The target is the molybdopterin synthase sulfur carrier subunit from Pseudomonadota: MTSAAEPSTAAVTVLFFARLREELPQPRLHWPWSEAGTVNELRRDIAAQGNDWAALTEDLLVAVNQEMAGPEQTVKPGDEVAFFPPVTGG

The starting nanobody, numbered sequentially along its chain: DVQLVESGGGLVQPGGSLRLSCAASESLSSLGDMAWYRQGPGEQRELVAVIGLDGGTYYADSVKGRFTISRDNAKNMVYLLMSNLRPEDTAVYYCNRLDARPWGQGTQVTVSS

Structure prediction before any mutation:
Amino acid sequence: MTSAAEPSTAAVTVLFFARLREELPQPRLHWPWSEAGTVNELRRDIAAQGNDWAALTEDLLVAVNQEMAGPEQTVKPGDEVAFFPPVTGG
Amino acid sequence: DVQLVESGGGLVQPGGSLRLSCAASESLSSLGDMAWYRQGPGEQRELVAVIGLDGGTYYADSVKGRFTISRDNAKNMVYLLMSNLRPEDTAVYYCNRLDARPWGQGTQVTVSS
Repeated sequence: MTSAAEPSTAAVTVLFFARLREELPQPRLHWPWSEAGTVNELRRDIAAQGNDWAALTEDLLVAVNQEMAGPEQTVKPGDEVAFFPPVTGG
Repeated sequence: DVQLVESGGGLVQPGGSLRLSCAASESLSSLGDMAWYRQGPGEQRELVAVIGLDGGTYYADSVKGRFTISRDNAKNMVYLLMSNLRPEDTAVYYCNRLDARPWGQGTQVTVSS
């Protein structure tokens, strides 16, 4: 594992909260991401691992660099992306 | 059962400030990630801010730079400091664990000239 002094510019940090943190195999990913793309592209890429990761195809809330964002928000290498469960009714 | 009681709402002029409080009936460290939500007239409830167990904070685009979420684990309190308030911030504000039920009664914030 190489130095974390400069987070890989070819990757994003992905965080999961609440039931996502509990249900997914890892609460945090360091995910290969070499070019700018959208949140939707990122979640589909992760979901392609299958099994529990299919949860990322749900209508989740997302934040990019600590600001809530929509599915078309640009995600660049080095960004932090956090996923939250949707707001439940009630 | 966990009880969360919101307070601190009121009537305020545009540009004004309010600090909302959320008192928890049990330890915040055991509750985990905490959030403020709001529901305006005729609107769906929306997530306003999250404070993670690790202290990380996340904000809706509409409030970033104006609102600050914080937690005081010693007092079992979660706060939402709202500044530069706008009429669009008028809503009932709710505190809760992220992705949890039930909802409390909330605290009304009204921003009007």

All structures and outcomes here are computed predictions, and real binding may differ.

What happens if we swap the binder's Asp33 to Gly in CDR1, with Leu98 to Phe and Asp99 to Trp in CDR3?

Prediction: The mutant ranks worse than the starting design, which remains the incumbent. Asp33 and Asp99 form salt bridges with target Arg21 and Arg19 respectively, while Leu98 rests on target Ala18 and Phe84. Losing both charges may hurt, but the mutant cannot be placed reliably.

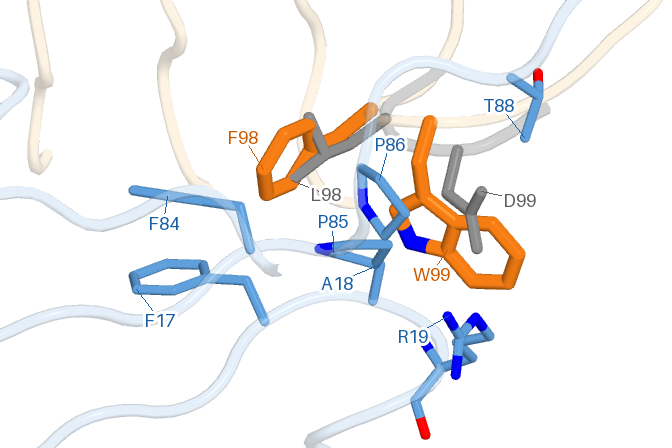
Asp99 to Trp and Leu98 to Phe on the incumbent's pose, with old side chains gray, new ones orange, and target residues including Arg19 and Phe84 blue. Only one of the repeated predictions is pictured each time, with dashes for its possible hydrogen bonds; the description keeps to bonds found in a majority of the models.

What about Asp33 to Asn, with Arg101 to Tyr in CDR3?

Prediction: This pair ranks worse, and its pose is uncertain. Asparagine could preserve Asp33's hydrogen bond to the target's Ala18 backbone, but not its salt bridge. Arg101, which lies against target Thr88, changes too, so this mutant alone cannot assign blame.

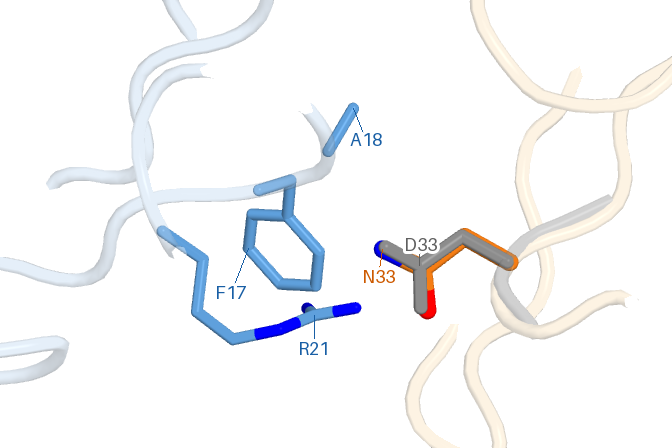
Asp33 to Asn on the incumbent's pose, near target Ala18 and Arg21.

How does CDR2 take Val50 to Leu and Tyr58 to Trp?

Prediction: The design ranks worse, with no dependable placement. Val50 touches target Phe84, and Tyr58 nestles among target Phe17, Gln66, Ala82 and Phe84. Larger side chains may fit this shared patch poorly.

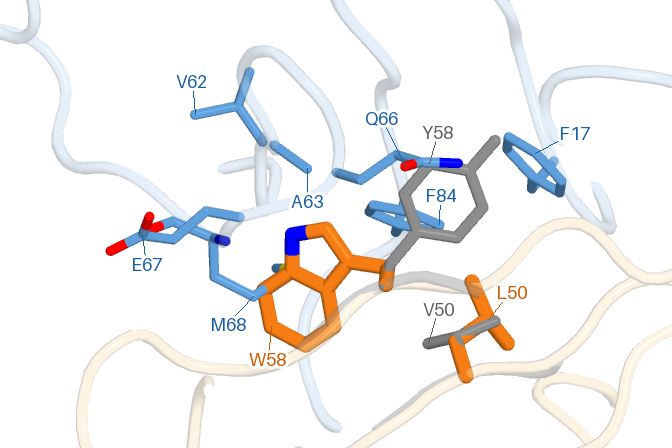
Val50 to Leu and Tyr58 to Trp on the incumbent's pose, near target Gln66 and Phe84.

What does Arg101 to Tyr do alone?

Prediction: It ranks better and becomes the incumbent. Tyrosine gives up target Thr88 and finds no lasting partner, while binder Asp99 trades its salt bridge and packing with target Arg19 for a hydrogen bond to that residue's backbone. These contacts hardly explain the gain, but the result implicates Asp33 to Asn in the earlier setback.

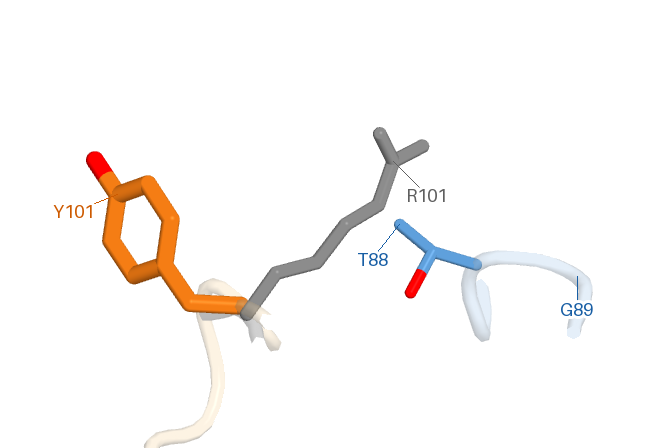
Arg101 to Tyr beside target Thr88 and Gly89.

Suppose we combine Val50 to Ile with Leu98 to Phe?

Prediction: The combination ranks far worse. Both original side chains meet target Phe84, and both replacements add hydrophobic bulk. Without a trustworthy pose, the drop goes unexplained.

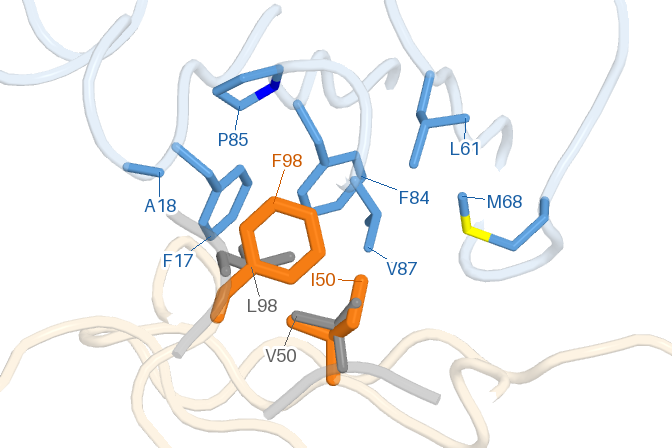
Val50 to Ile and Leu98 to Phe around target Met68, Phe84 and Pro85.

And if Leu98 to Phe comes with Gly52 to Thr in CDR2?

Prediction: This mutant ranks better, and both swaps stay. Threonine packs against target Phe17, which glycine only grazes. Phe98 keeps leucine's contacts with target Ala18 and Phe84 and adds Pro85. Fuller coverage of this nonpolar surface plausibly helps, though neither swap can claim the credit alone.

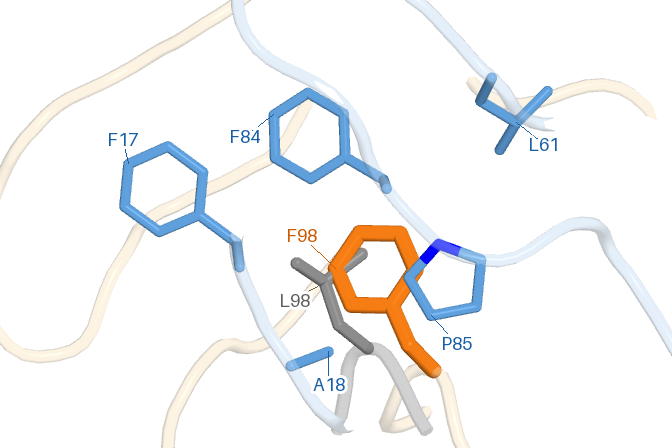
Leu98 to Phe among target Ala18, Phe84 and Pro85.

What follows from Tyr58 to Thr and Tyr59 to Arg in CDR2?

Prediction: The result ranks far worse and has no credible pose. The incumbent's Tyr58 spans target Phe17, Ala63, Gln66, Ala82 and Phe84, probably beyond threonine's reach. Tyr59's backbone hydrogen bonds to the backbones of target Gln66 and Met68 may also be disturbed.

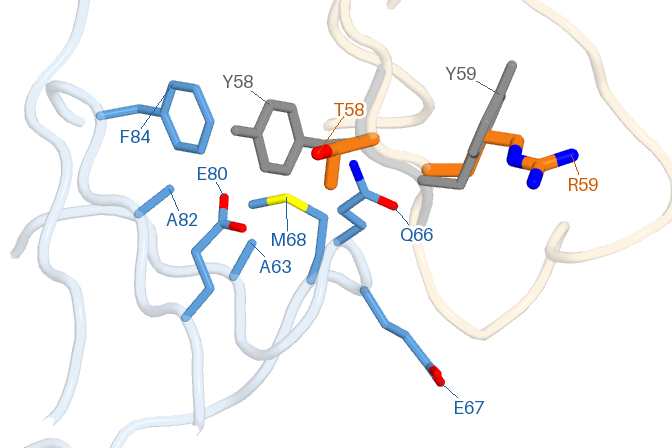
Tyr58 to Thr and Tyr59 to Arg on the incumbent's pose, near target Gln66, Met68 and Phe84.

How does Gly56 to Thr, also in CDR2, fare?

Prediction: It ranks worse. Glycine has no regular partner, whereas threonine brushes target Gln66, and the backbone of binder Thr57 gains a hydrogen bond to that residue. The added contacts do not account for the decline.

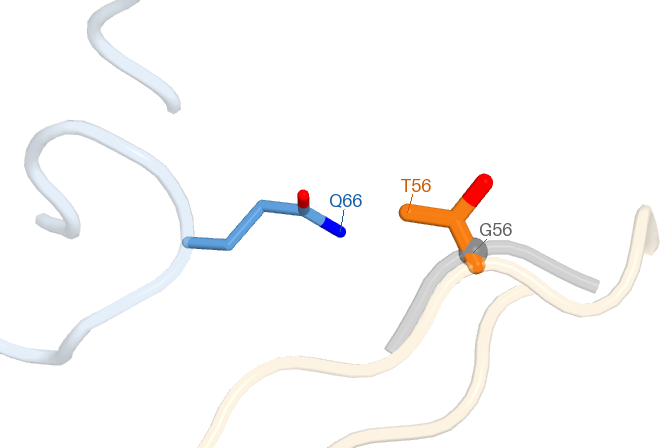
Gly56 to Thr beside target Gln66.

What if CDR3 receives Phe98 to Trp and Asp99 to Asn?

Prediction: Together they rank worse. Trp98 keeps phenylalanine's partners, reaches target Leu61 and hydrogen bonds to the target's Pro85 backbone. Asn99 bonds to the backbone of target Pro86, where Asp99 now only skims target Arg19 and Thr88. However, binder Trp103 loses its contact with target Val87, so accommodating the pair may carry a cost nearby.

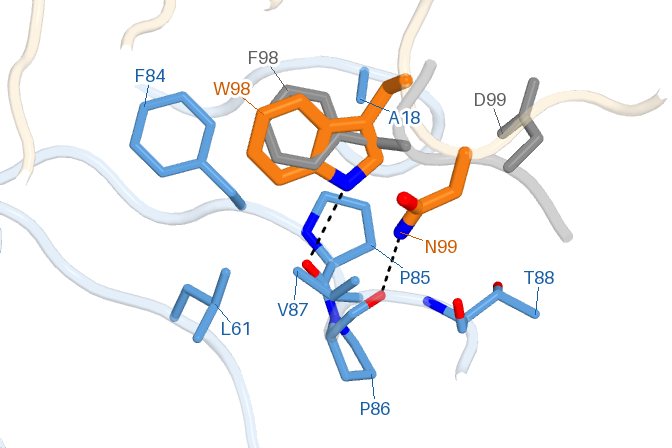
Phe98 to Trp and Asp99 to Asn near target Leu61, Pro85 and Pro86.

Where do Val50 to Ile, Asp99 to Glu and Ala100 to Thr take us?

Prediction: The trio ranks better and is carried forward. Ile50 retains target Phe84 and adds Met68. In CDR3, glancing contacts give way to hydrogen bonds, from Glu99 to the target's Arg19 backbone and from Thr100 to target Thr88. Extra reach and a new hydroxyl may both contribute. Notice that Ile50 and Phe98, unfavorable together earlier, now coexist, so their surroundings appear to matter.

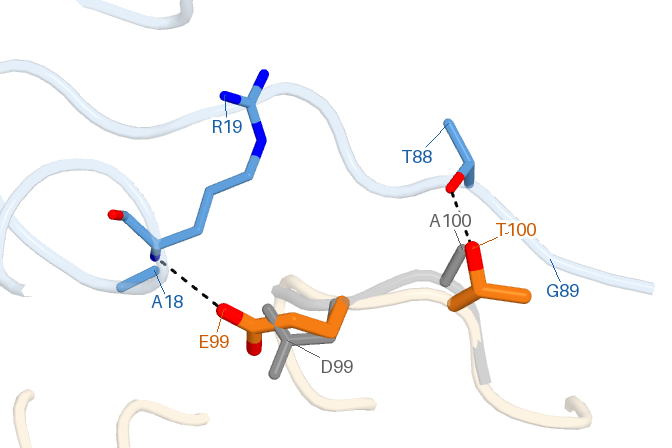
Asp99 to Glu and Ala100 to Thr near target Arg19 and Thr88.

What comes of Asp33 to Leu with Ile50 to Thr?

Prediction: This design ranks far worse, and its position is unresolved. Leucine cannot reproduce aspartate's polar bonds to target Ala18 and Arg21, while threonine offers target Met68 and Phe84 a smaller, more polar partner. Either mismatch could be responsible.

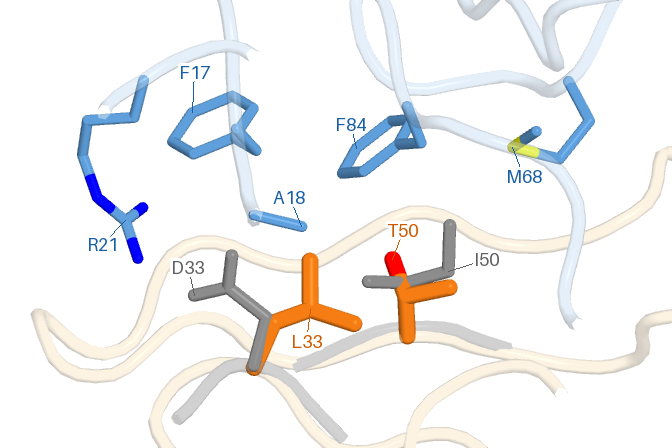
Asp33 to Leu and Ile50 to Thr on the incumbent's pose, near target Arg21, Met68 and Phe84.

How does Gly56 to Thr behave in the present incumbent?

Prediction: Again it ranks worse. Threonine makes only faint contact with target Gln66, where glycine makes no stable one. Perhaps the loop prefers glycine's backbone freedom.

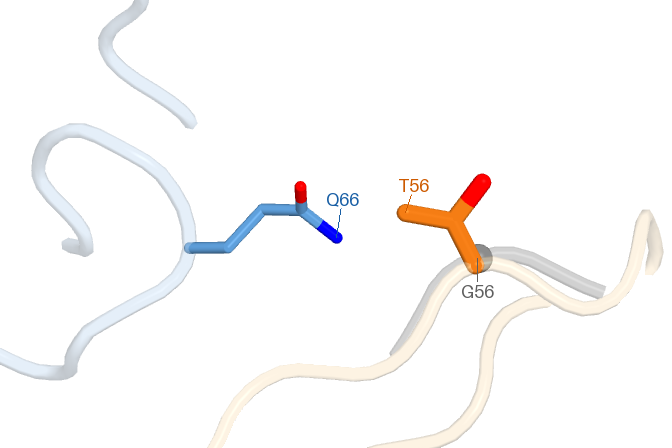
Gly56 to Thr with target Gln66.

What about Thr52 to Lys and Tyr59 to Met?

Prediction: The mutant ranks far worse, without a convincing pose. A long, charged lysine may suit target Phe17 less well than compact threonine does. Tyr59 holds target Gln66 and Met68 through its backbone, which methionine could also do, but the two effects cannot be separated.

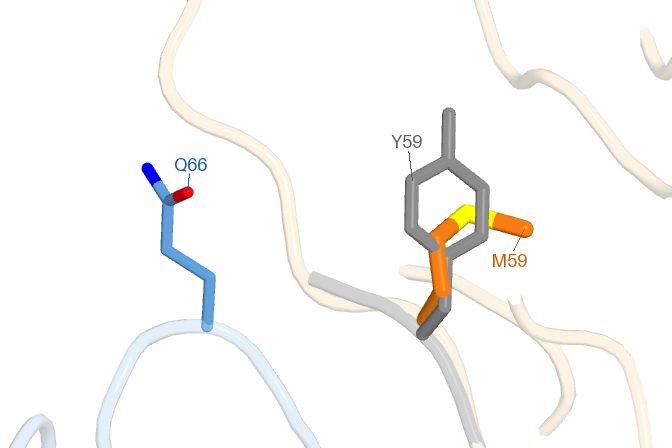
Tyr59 to Met on the incumbent's pose, beside target Gln66.

What does Tyr58 to Trp do by itself?

Prediction: This single swap ranks far worse and leaves the docking in doubt. Tyrosine fits among target Phe17, Ala63, Gln66, Ala82 and Phe84. Since tryptophan is also aromatic, the site seems to select for size and shape.

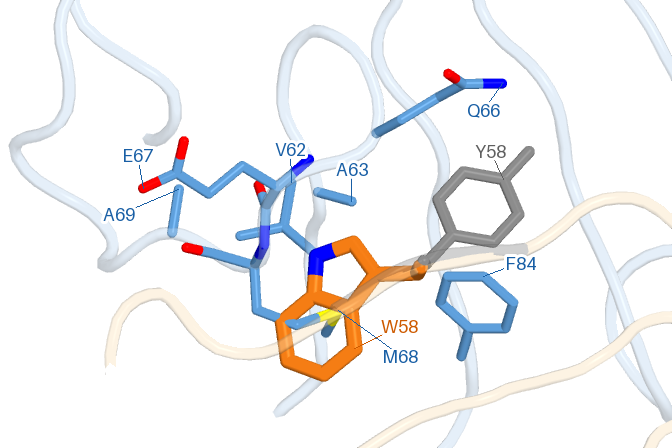
Tyr58 to Trp on the incumbent's pose, near target Ala63, Gln66 and Phe84.

Suppose CDR3 takes Phe98 to Asn, Glu99 to Gln and Tyr101 to Gly?

Prediction: The set ranks far worse, and no reliable complex emerges. Phe98 covers target Ala18, Phe84, Pro85 and Val87, a nonpolar patch ill suited to asparagine. That is a likely cause, although Glu99's bond to the target's Arg19 backbone and Tyr101's light touch on the target's tail are also at stake.

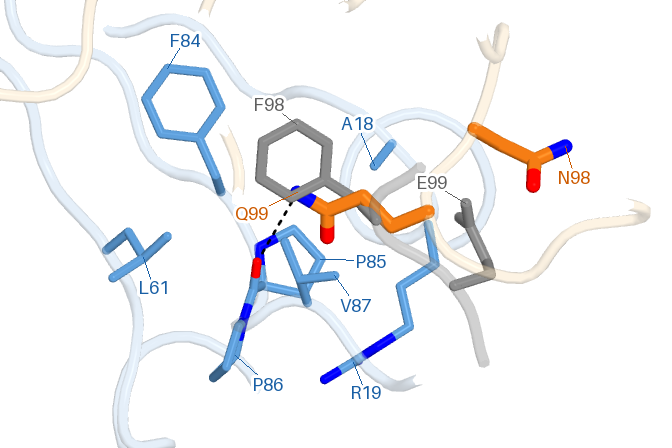
Phe98 to Asn and Glu99 to Gln near target Arg19, Phe84 and Pro85.

How do Tyr58 to Leu and Phe98 to Leu compare with the incumbent?

Prediction: They rank far worse, with the binder's placement unclear. Both original rings press on target Phe84 and its surroundings. Leu98 is compatible with a defined interface in the starting design, which casts suspicion on Leu58 without isolating it.

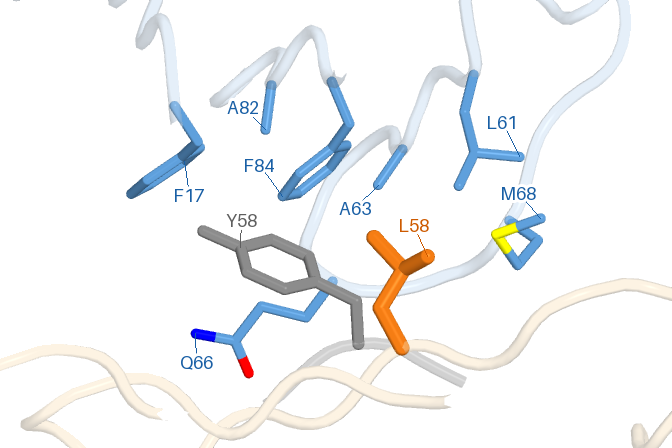
Tyr58 to Leu among target Phe17, Ala63, Ala82 and Phe84.

What happens with Tyr59 to Pro and Tyr101 to Glu?

Prediction: The mutant ranks better and replaces the incumbent. Proline, lacking a backbone NH, keeps the hydrogen bond to target Met68 but loses the one to Gln66. Glu101 has no consistent partner, whereas tyrosine skims target Thr88 through Gly90.

Elsewhere, binder Glu99 exchanges its bond to the target's Arg19 backbone for a salt bridge with that residue and packs against target Pro85. Binder Asp61 no longer sits near the like-charged target Glu67, and binder Tyr58 leaves target Phe17. Better charge pairing may outweigh the losses, though each swap's share is unknown.

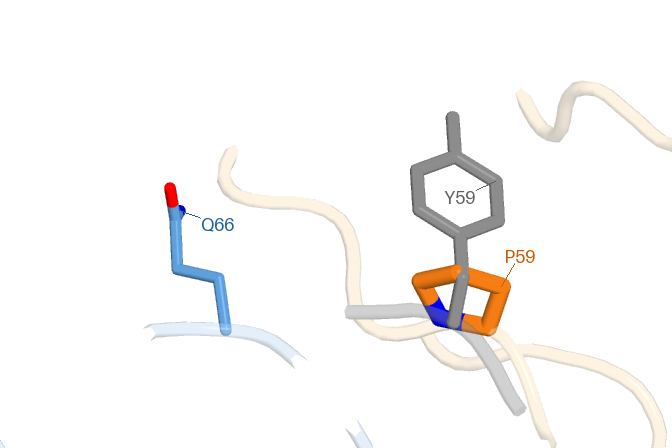
Tyr59 to Pro beside target Gln66.

This last incumbent is the best overall, ranking far better than the start, with a confidently predicted interface. It carries Ile50, Thr52, Pro59, Phe98, Glu99, Thr100 and Glu101: DVQLVESGGGLVQPGGSLRLSCAASESLSSLGDMAWYRQGPGEQRELVAIITLDGGTYPADSVKGRFTISRDNAKNMVYLLMSNLRPEDTAVYYCNRFETEPWGQGTQVTVSS

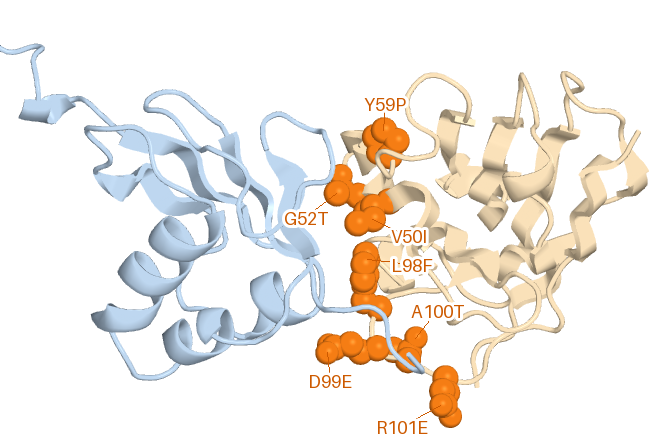
The final complex, with the target pale blue, the binder pale orange and side chains that differ from the start as orange spheres.

So what does this target want from a binder? The predictions favor close nonpolar packing around target Phe84, supplied by the binder's Tyr58, Phe98 and Ile50, with compact Thr52 against target Phe17. They also favor acidic residues at binder positions 33 and 99, facing target Arg21 and Arg19. Binder position 59 contributes through its backbone, while framework Tyr37, Leu47 and Lys64 meet target Val87, Met68 and Glu67 respectively. Binder position 101 appears to need no firm contact.

The predictions argue against removing the binder's charge at 33, replacing Tyr58 or putting threonine at 56. Mutants carrying Thr50, Lys52, Asn98 or Trp98 also rank worse, though always alongside other swaps. Extra contacts alone do not ensure better predicted binding, so judge each side chain together with its neighbors.